Researcher: The target is the tetracycline repressor TetR C-terminal domain-containing protein from Actinomycetes.

Target sequence: MSITISTYRTGRSLVSADLFHRLTSRIVTTERFERDLAERILDQALAFLAACGSNAGAPLAPSELVDIGWHTFILATHEYAAFCDRVAGRFLHHVPTDGKNDGESPAAVFARTTTAMRRLGFCLDEALWPRTALGGCTGCHNGCHEDPPPVAA

Starting minibinder sequence: SAEEDARIRAEYRRERAKIYPRGAAYVDAVKSGALTDEERDREFEAIHEAFRRLREKFRDFLDRTGLN

Predicted starting complex, target first:
């Protein structure tokens, strides 16, 4: 069942609270991040994967920190396969950011990725993506709905 | 072999672990507003490059194991 899009979608809402907690705990213990950061990383990885599932065009790529969440989720192979089936109808294979045929600039790939995530209604975590891929809408904290461009400090 | 892969995995983890504190510090600095746009861009690229170099160094292992 589709949820109304009158508010943000969150990546964390795409899995059960139990699975989200287990995966973030793995990030905390294996990568030594504070729990708040681990939750942000996983949230963005889940949103990114949903964007991959809807993507029919050129490949998307996570930032290196968001990629930690992807790697962590893959290790829970049963749950990862079920998630992929729900968001993509197919298994989403992890492909290195600099795969073959990557003559496109990293900035272009990230911008395409964050655009795809926004189109699905997800907020971007501004610290977890390159500044130049954020466009005029920055994290959920600032309210991405009709928000002004990032502050030019 | 399995023994060699275990040794390589440990090296990979040790080198990877050197990058994560830099990533965490970067995220904290962005959150606190402590970085100029130029400093933020430079540090993001440096972290990205460190991970890229890590993957290049361990490419055969990562390809063989399917982990990354």
């Amino acid at each position: 069942m589709s949820i109304t899009i009158s508010t943000y979608r969150t990546g964390r809402s795409l899995v059960s609270a139990d699975l989200f907690h287990r995966l973030t705990s793995r990030i905390v213990t294996t990568e030594r991040f504070e729990r708040d950061l681990a939750e942000r990383i996983l949230d963005q990885a889940l949103a990114f994967l949903a964007a991959c599932g809807s993507n029919a065009g050129a490949p998307l790529a996570p930032s290196e920190l968001v990629d930690i969440g992807w790697h962590t989720f893959i290790l829970a192979t049963h749950e990862y396969a079920a998630f992929c089936d729900r968001v993509a109808g197919r298994f989403l294979h992890h492909v290195p950011t600099d795969g073959k045929n990557d003559g496109e600039s990293p900035a272009a790939v990230f911008a395409r990725t964050t655009t795809a995530m926004r189109r699905l209604g997800f907020c971007l975590d501004e610290a977890l993506w390159p500044r130049t891929a954020l466009g005029g809408c920055t994290g959920c904290h600032n309210g991405c709905h009709e928000d002004p461009p990032p502050v030019a400090a | 072999s399995a023994e060699e892969d275990a040794r390589i995995r440990a090296e990979y983890r040790r080198e990877r672990a050197k990058i994560y504190p830099r990533g965490a510090a970067y995220v904290d600095a962005v959150k606190s507003g402590a970085l100029t746009d130029e400093e933020r861009d430079r540090e993001f690229e440096a972290i990205h490059e460190a991970f890229r170099r890590l993957r290049e160094k361990f490419r055969d292992f990562l390809d063989r194991t399917g982990l990354n």

Modeller: All the structures and binding changes here come from computation, and none from measurement.

Researcher: The first step is Phe44Met, in the binder's second helix. What happens?

Modeller: Predicted affinity decreases. The phenylalanine ring rests against the target's Ser63, Trp129 and Pro130, whereas methionine reaches only Pro130. A slim, flexible chain probably covers this patch less well than a broad ring. The starting design remains the reference, meaning the best design so far, on which each step is built.

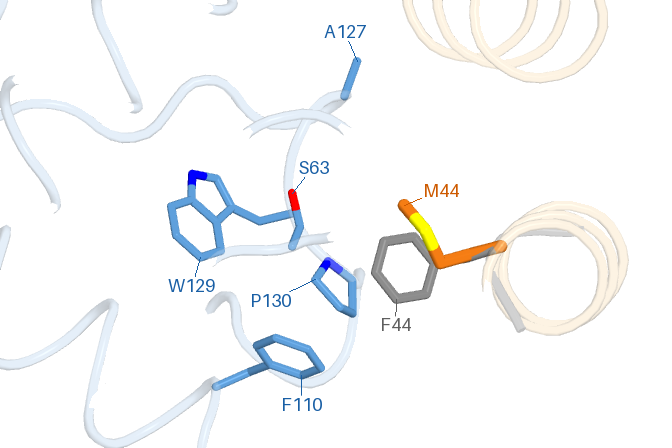
Phe44Met, with the old side chain in gray, the new one in orange and target residues, including Ser63, Trp129 and Pro130, in blue. Throughout, dashed lines are the polar contacts of just the one model drawn; some don't hold up in repeat predictions, and the text doesn't count them.

Researcher: What about Arg55His, further along that helix?

Modeller: It ranks far lower and is dropped. Arginine forms a salt bridge with the target's Glu64, which histidine only grazes. Being shorter and mostly neutral, histidine seems to lack both the reach and the charge for that pairing.

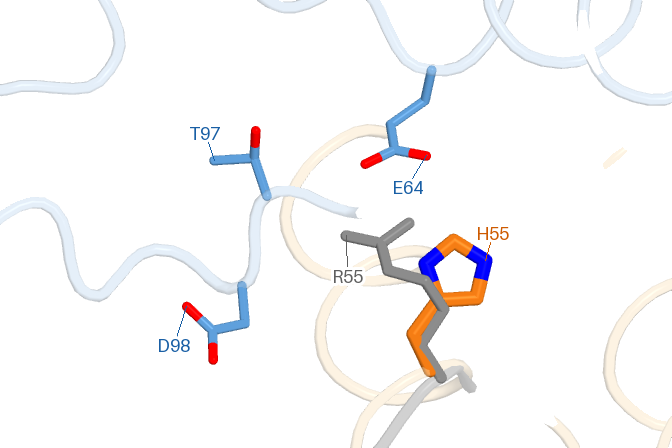
Arg55His beside the target's Glu64, Thr97 and Asp98.

Researcher: And Arg40Tyr, also in the binder's second helix?

Modeller: Predicted binding is much weaker, so arginine stays. It donates a hydrogen bond to the backbone of the target's Glu126 and lies against the target's Arg131. A rigid tyrosine may be unable to do both, but the variant cannot be placed reliably, so its contacts are unknown.

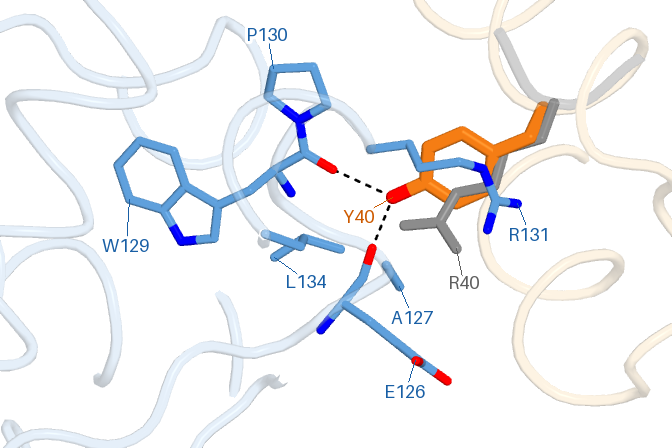
Arg40Tyr among the target's Glu126, Trp129 and Arg131.

Researcher: How does Phe51His fare, in the same helix?

Modeller: It is predicted to destabilize the complex greatly, and is set aside. Both rings lie against the target's Glu64, so the contacts don't explain the loss. A larger, nonpolar ring might better shelter the neighbouring salt bridge or support the binder's fold.

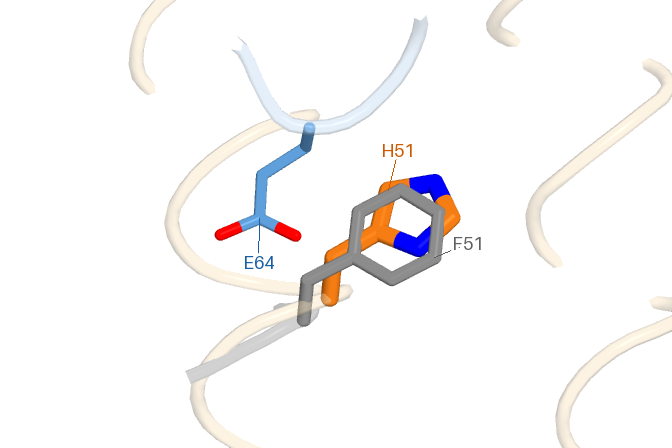
Phe51His next to the target's Glu64.

Researcher: Suppose Tyr20Glu in the first helix comes with Asp41Glu in the second?

Modeller: Predicted affinity decreases sharply, and neither is kept. In the reference, Tyr20 hydrogen-bonds to the target's Glu31 and nestles against it, Phe33 and Ile68, while the binder's Asp41 forms a salt bridge with the target's Arg131. An acid near Glu31 could be repelled, and a longer acid could fit Arg131 poorly. The new arrangement is uncertain, though, and the two effects can't be separated.

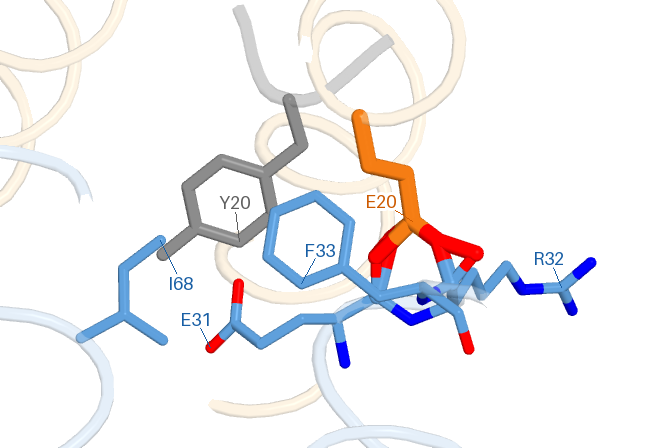
Tyr20Glu near the target's Glu31, Phe33 and Ile68.

Researcher: What comes of Gly23His in the first helix together with Asp37Gly in the second?

Modeller: That pair ranks much lower, leaving the reference unchanged. Gly23 just brushes the target's Leu65, and the binder's Asp37 lies along the target's Arg131 in a salt bridge. Histidine might crowd a tight spot, while glycine gives up a side chain and tends to loosen helices. With no trustworthy placement of the variant, either could be responsible.

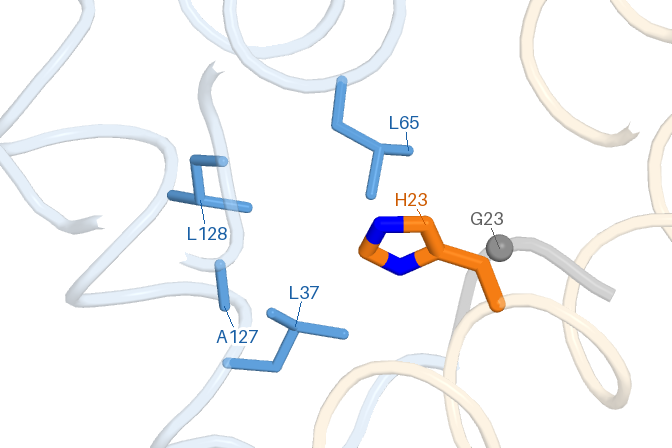
Gly23His facing the target's Leu37, Leu65, Ala127 and Leu128.

Researcher: What does Arg16Glu do in the first helix?

Modeller: Predicted binding is about the same, and the reference keeps arginine. A salt bridge with the target's Glu31 gives way to two negative charges close together, which would ordinarily be unfavorable. Perhaps water screens this pairing, so that it contributes little either way.

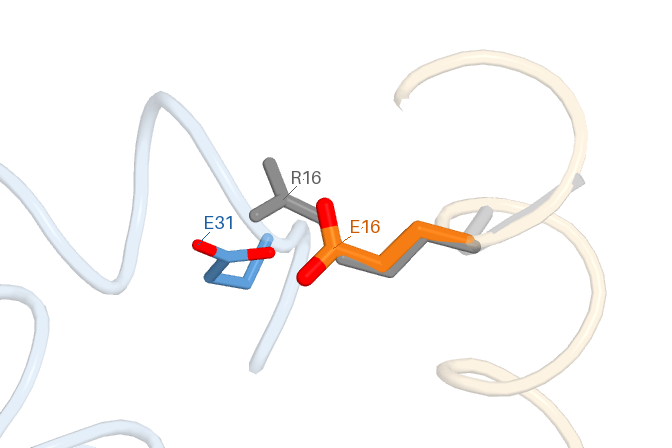
Arg16Glu and the target's Glu31.

Researcher: Back in the second helix, what about Arg55Asn?

Modeller: Predicted affinity decreases by a wide margin, so it goes no further. The salt bridge to the target's Glu64 disappears, and asparagine finds no lasting partner. As with histidine, the result suggests that polarity alone can't stand in for a long, positive side chain here.

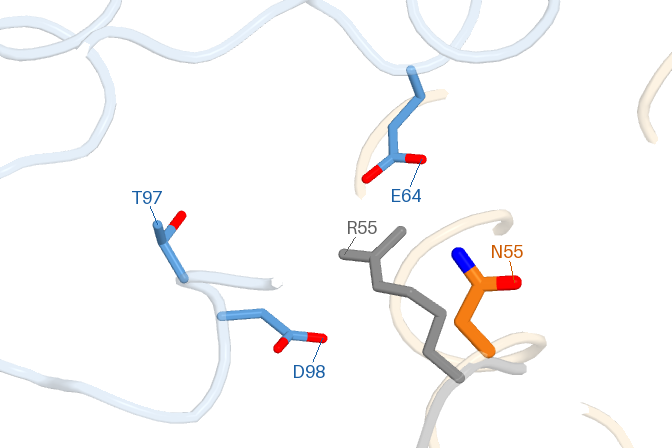
Arg55Asn near the target's Glu64, Thr97 and Asp98.

Researcher: And Tyr20Trp combined with Asp41Tyr, one in each helix?

Modeller: Together they are predicted to destabilize the complex severely, and both are discarded. Tryptophan may not fit where tyrosine meets the target's Glu31, Phe33 and Ile68, and tyrosine at binder position 41 lacks the charge to pair with the target's Arg131. The modelled geometry is too doubtful to say more. Both pairs that alter Asp41 also alter Tyr20, so neither isolates a cause.

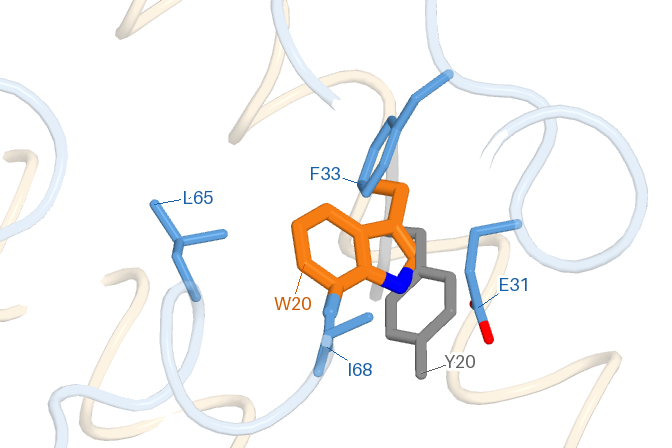
Tyr20Trp alongside the target's Glu31, Phe33, Leu65 and Ile68.

Researcher: How about Leu62Ser, late in the second helix?

Modeller: It ranks lower, and leucine stays. Neither residue touches the target consistently, and the binder's Arg16 even gains close contact with the target's Glu31, so the interface offers no explanation. Leucine favors helices more than serine does and may help hold the binder together.

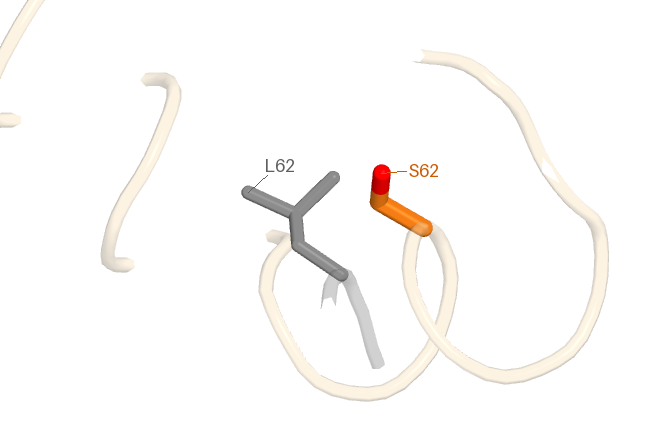
Leu62Ser, with no target residue near enough to be drawn.

Researcher: What happens with Lys31Asp, in the binder's first helix?

Modeller: Predicted affinity increases. The lysine sits close to the target's Arg40, positive beside positive, whereas aspartate forms a salt bridge with that arginine. Turning repulsion into attraction is the likely source of the gain. This design becomes the reference.

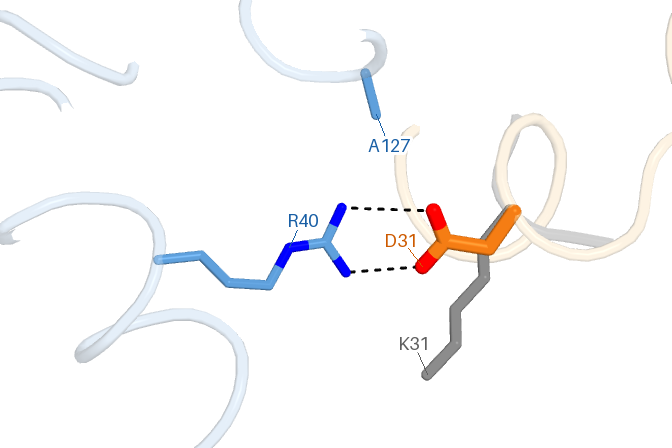
Lys31Asp by the target's Arg40 and Ala127.

Researcher: And Asp37Leu, in the binder's second helix?

Modeller: It ranks about level with the reference and isn't adopted. Leucine loses the salt bridge to the target's Arg131 but still lies against that residue. Arginine has a long hydrocarbon stem, so nonpolar contact may make up for the lost charge. Glycine, in the earlier pair, could offer neither.

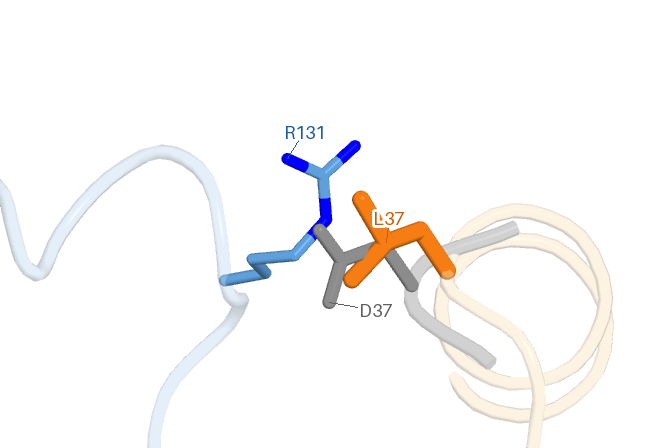
Asp37Leu against the target's Arg131.

Researcher: What does Tyr20Lys do in the first helix?

Modeller: Predicted binding is stronger. Lysine keeps contact with the target's Glu31 and Phe33, lets go of Ile68 in this model, and trades tyrosine's hydrogen bond to Glu31 for a salt bridge. Its stem can lie along the ring of Phe33 while its tip meets the acid. Elsewhere, the binder's His48 gains contact with the target's Ser63 and a hydrogen bond to the backbone of Glu64, so a small shift in seating may contribute too. Lys20 joins Asp31 in the reference.

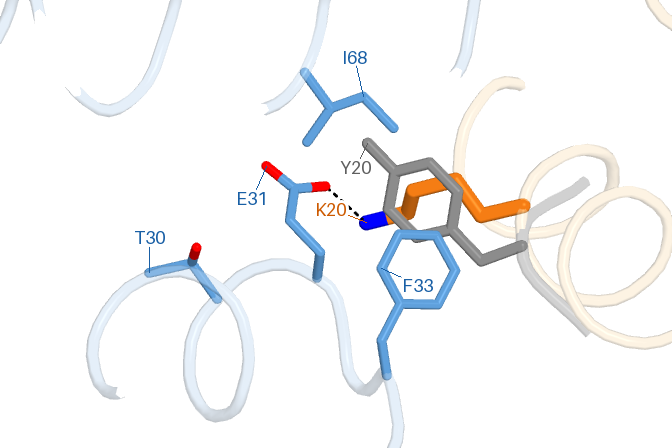
Tyr20Lys with the target's Glu31, Phe33 and Ile68.

Researcher: What about Arg16Lys with Gly23Ala, both in that helix?

Modeller: Predicted affinity is essentially unchanged, and neither is carried forward. Lys16 preserves the salt bridge with the target's Glu31. Alanine settles against the target's Leu65, which glycine only skims, while the binder's His48 loses touch with the target's Ser63. There seems to be room for a methyl group at position 23, though the pair shows no net benefit.

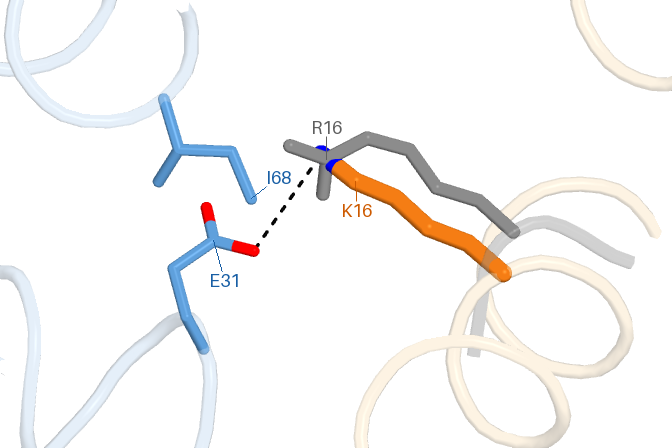
Arg16Lys near the target's Glu31 and Ile68.

Researcher: And Pro21Ala in the first helix with His48Arg in the second?

Modeller: They are predicted to stabilize the complex, and both enter the reference. Histidine touches the target's Ser63 and Glu64 and hydrogen-bonds to the Glu64 backbone. Arginine gives up Ser63 and that bond, but stays against Glu64 and extends to the target's Pro106 and Phe110. Neither residue at binder position 21 has a steady partner on the target, although removing a proline may regularize the helix. The binder's Lys20 also exchanges its snug contact with the target's Glu31 for a hydrogen bond to that residue's backbone. Either replacement, or both, could account for the gain.

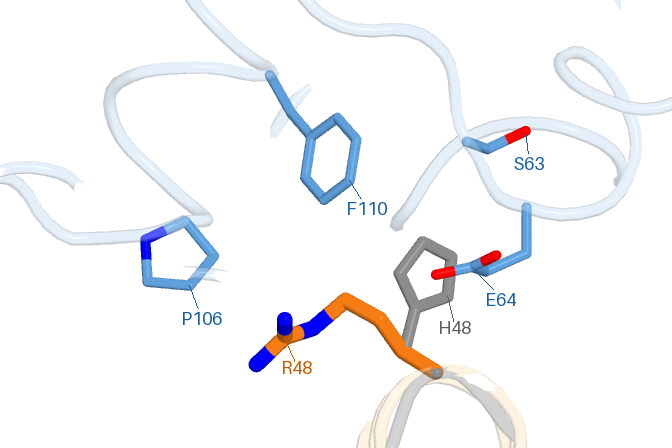
His48Arg amid the target's Ser63, Glu64, Pro106 and Phe110.

Researcher: How does Lys20Leu in the first helix fare alongside Arg52His in the second?

Modeller: The ranking hardly moves, so the reference stands. Lysine here has its salt bridge and backbone hydrogen bond to the target's Glu31 and touches Phe33 and Ile68. Leucine keeps only close contact with Glu31 and Phe33. At binder position 52, histidine loses arginine's glancing contact with the target's Asp98. Unless the two replacements offset each other, charge at position 20 looks dispensable when a nonpolar chain covers Phe33.

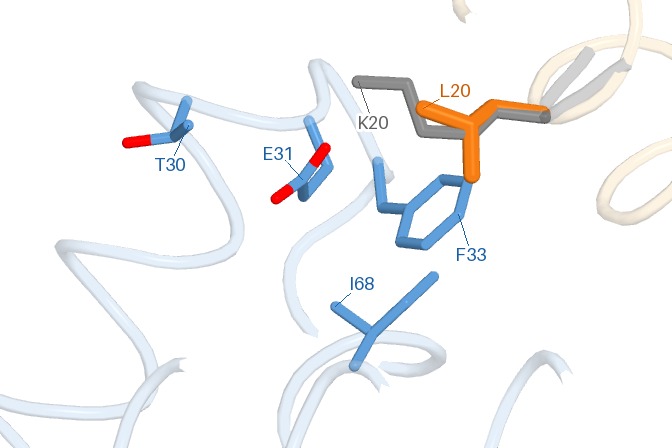
Lys20Leu beside the target's Glu31, Phe33 and Ile68.

Researcher: What about Phe44Asn with Phe51His, both in the second helix?

Modeller: Predicted binding is weaker, and neither is retained. In this reference Phe44 spans the target's Ser63, Phe110, Trp129 and Pro130, whereas asparagine scarcely reaches Pro130. His51 still meets the target's Glu64, but the binder's Arg48 no longer does, and Lys20 loses its backbone hydrogen bond to the target's Glu31. The lost coverage echoes Phe44Met, but Phe51His alone also ranks lower, so the decline can't be assigned to one replacement.

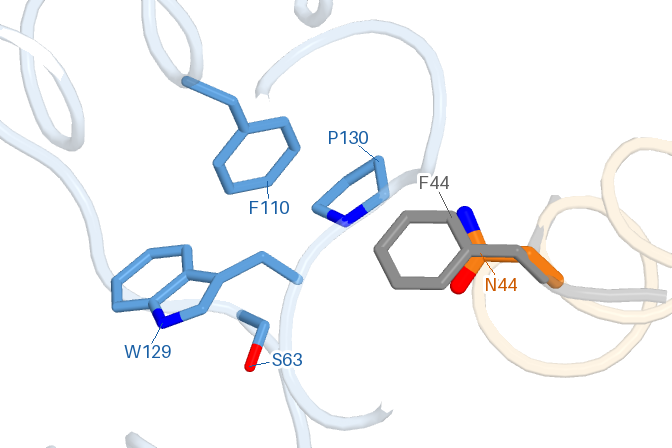
Phe44Asn facing the target's Ser63, Phe110, Trp129 and Pro130.

Researcher: Which design is best overall?

Modeller: The one carrying Tyr20Lys, Pro21Ala, Lys31Asp and His48Arg. It ranks far higher than the start, and its interface is predicted with confidence.

Final sequence: SAEEDARIRAEYRRERAKIKARGAAYVDAVDSGALTDEERDREFEAIREAFRRLREKFRDFLDRTGLN

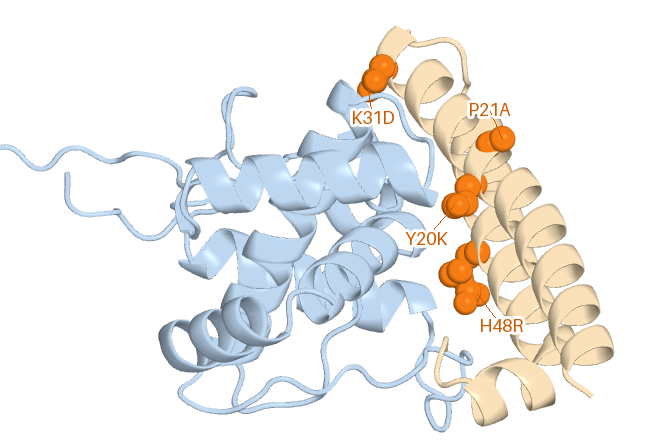
The whole final complex, with the target pale blue, the binder pale orange and side chains that differ from the start as orange spheres.

Researcher: So what does this target want from a binder?

Modeller: On the binder's second helix, the predictions favor arginine at 40 for the backbone of the target's Glu126 and Trp129, a broad aromatic ring at 44 for the Trp129 and Pro130 patch, and phenylalanine at 51 with a long positive side chain at 55 for Glu64. Arginine at 48 reaches the target's Pro106 and Phe110, though it is only seen together with alanine at 21. The binder's Asp37 and Asp41 pair with the target's Arg131, and leucine serves about as well at 37.

On the first helix, they favor an acid at 31 opposite the target's Arg40, and lysine, or possibly leucine, at 20 beside the target's Glu31 and Phe33. The binder's small nonpolar Ala24, Val27 and Val30 cover the target's Phe33, Leu37 and Ala127, although no step varies them. Position 16 tolerates either charge.

The predictions argue against a positive charge at binder position 31, tyrosine at 40, shorter neutral residues at 55, replacing either interface phenylalanine with something slimmer or more polar, and serine in place of Leu62, even though that leucine has no steady hold on the target.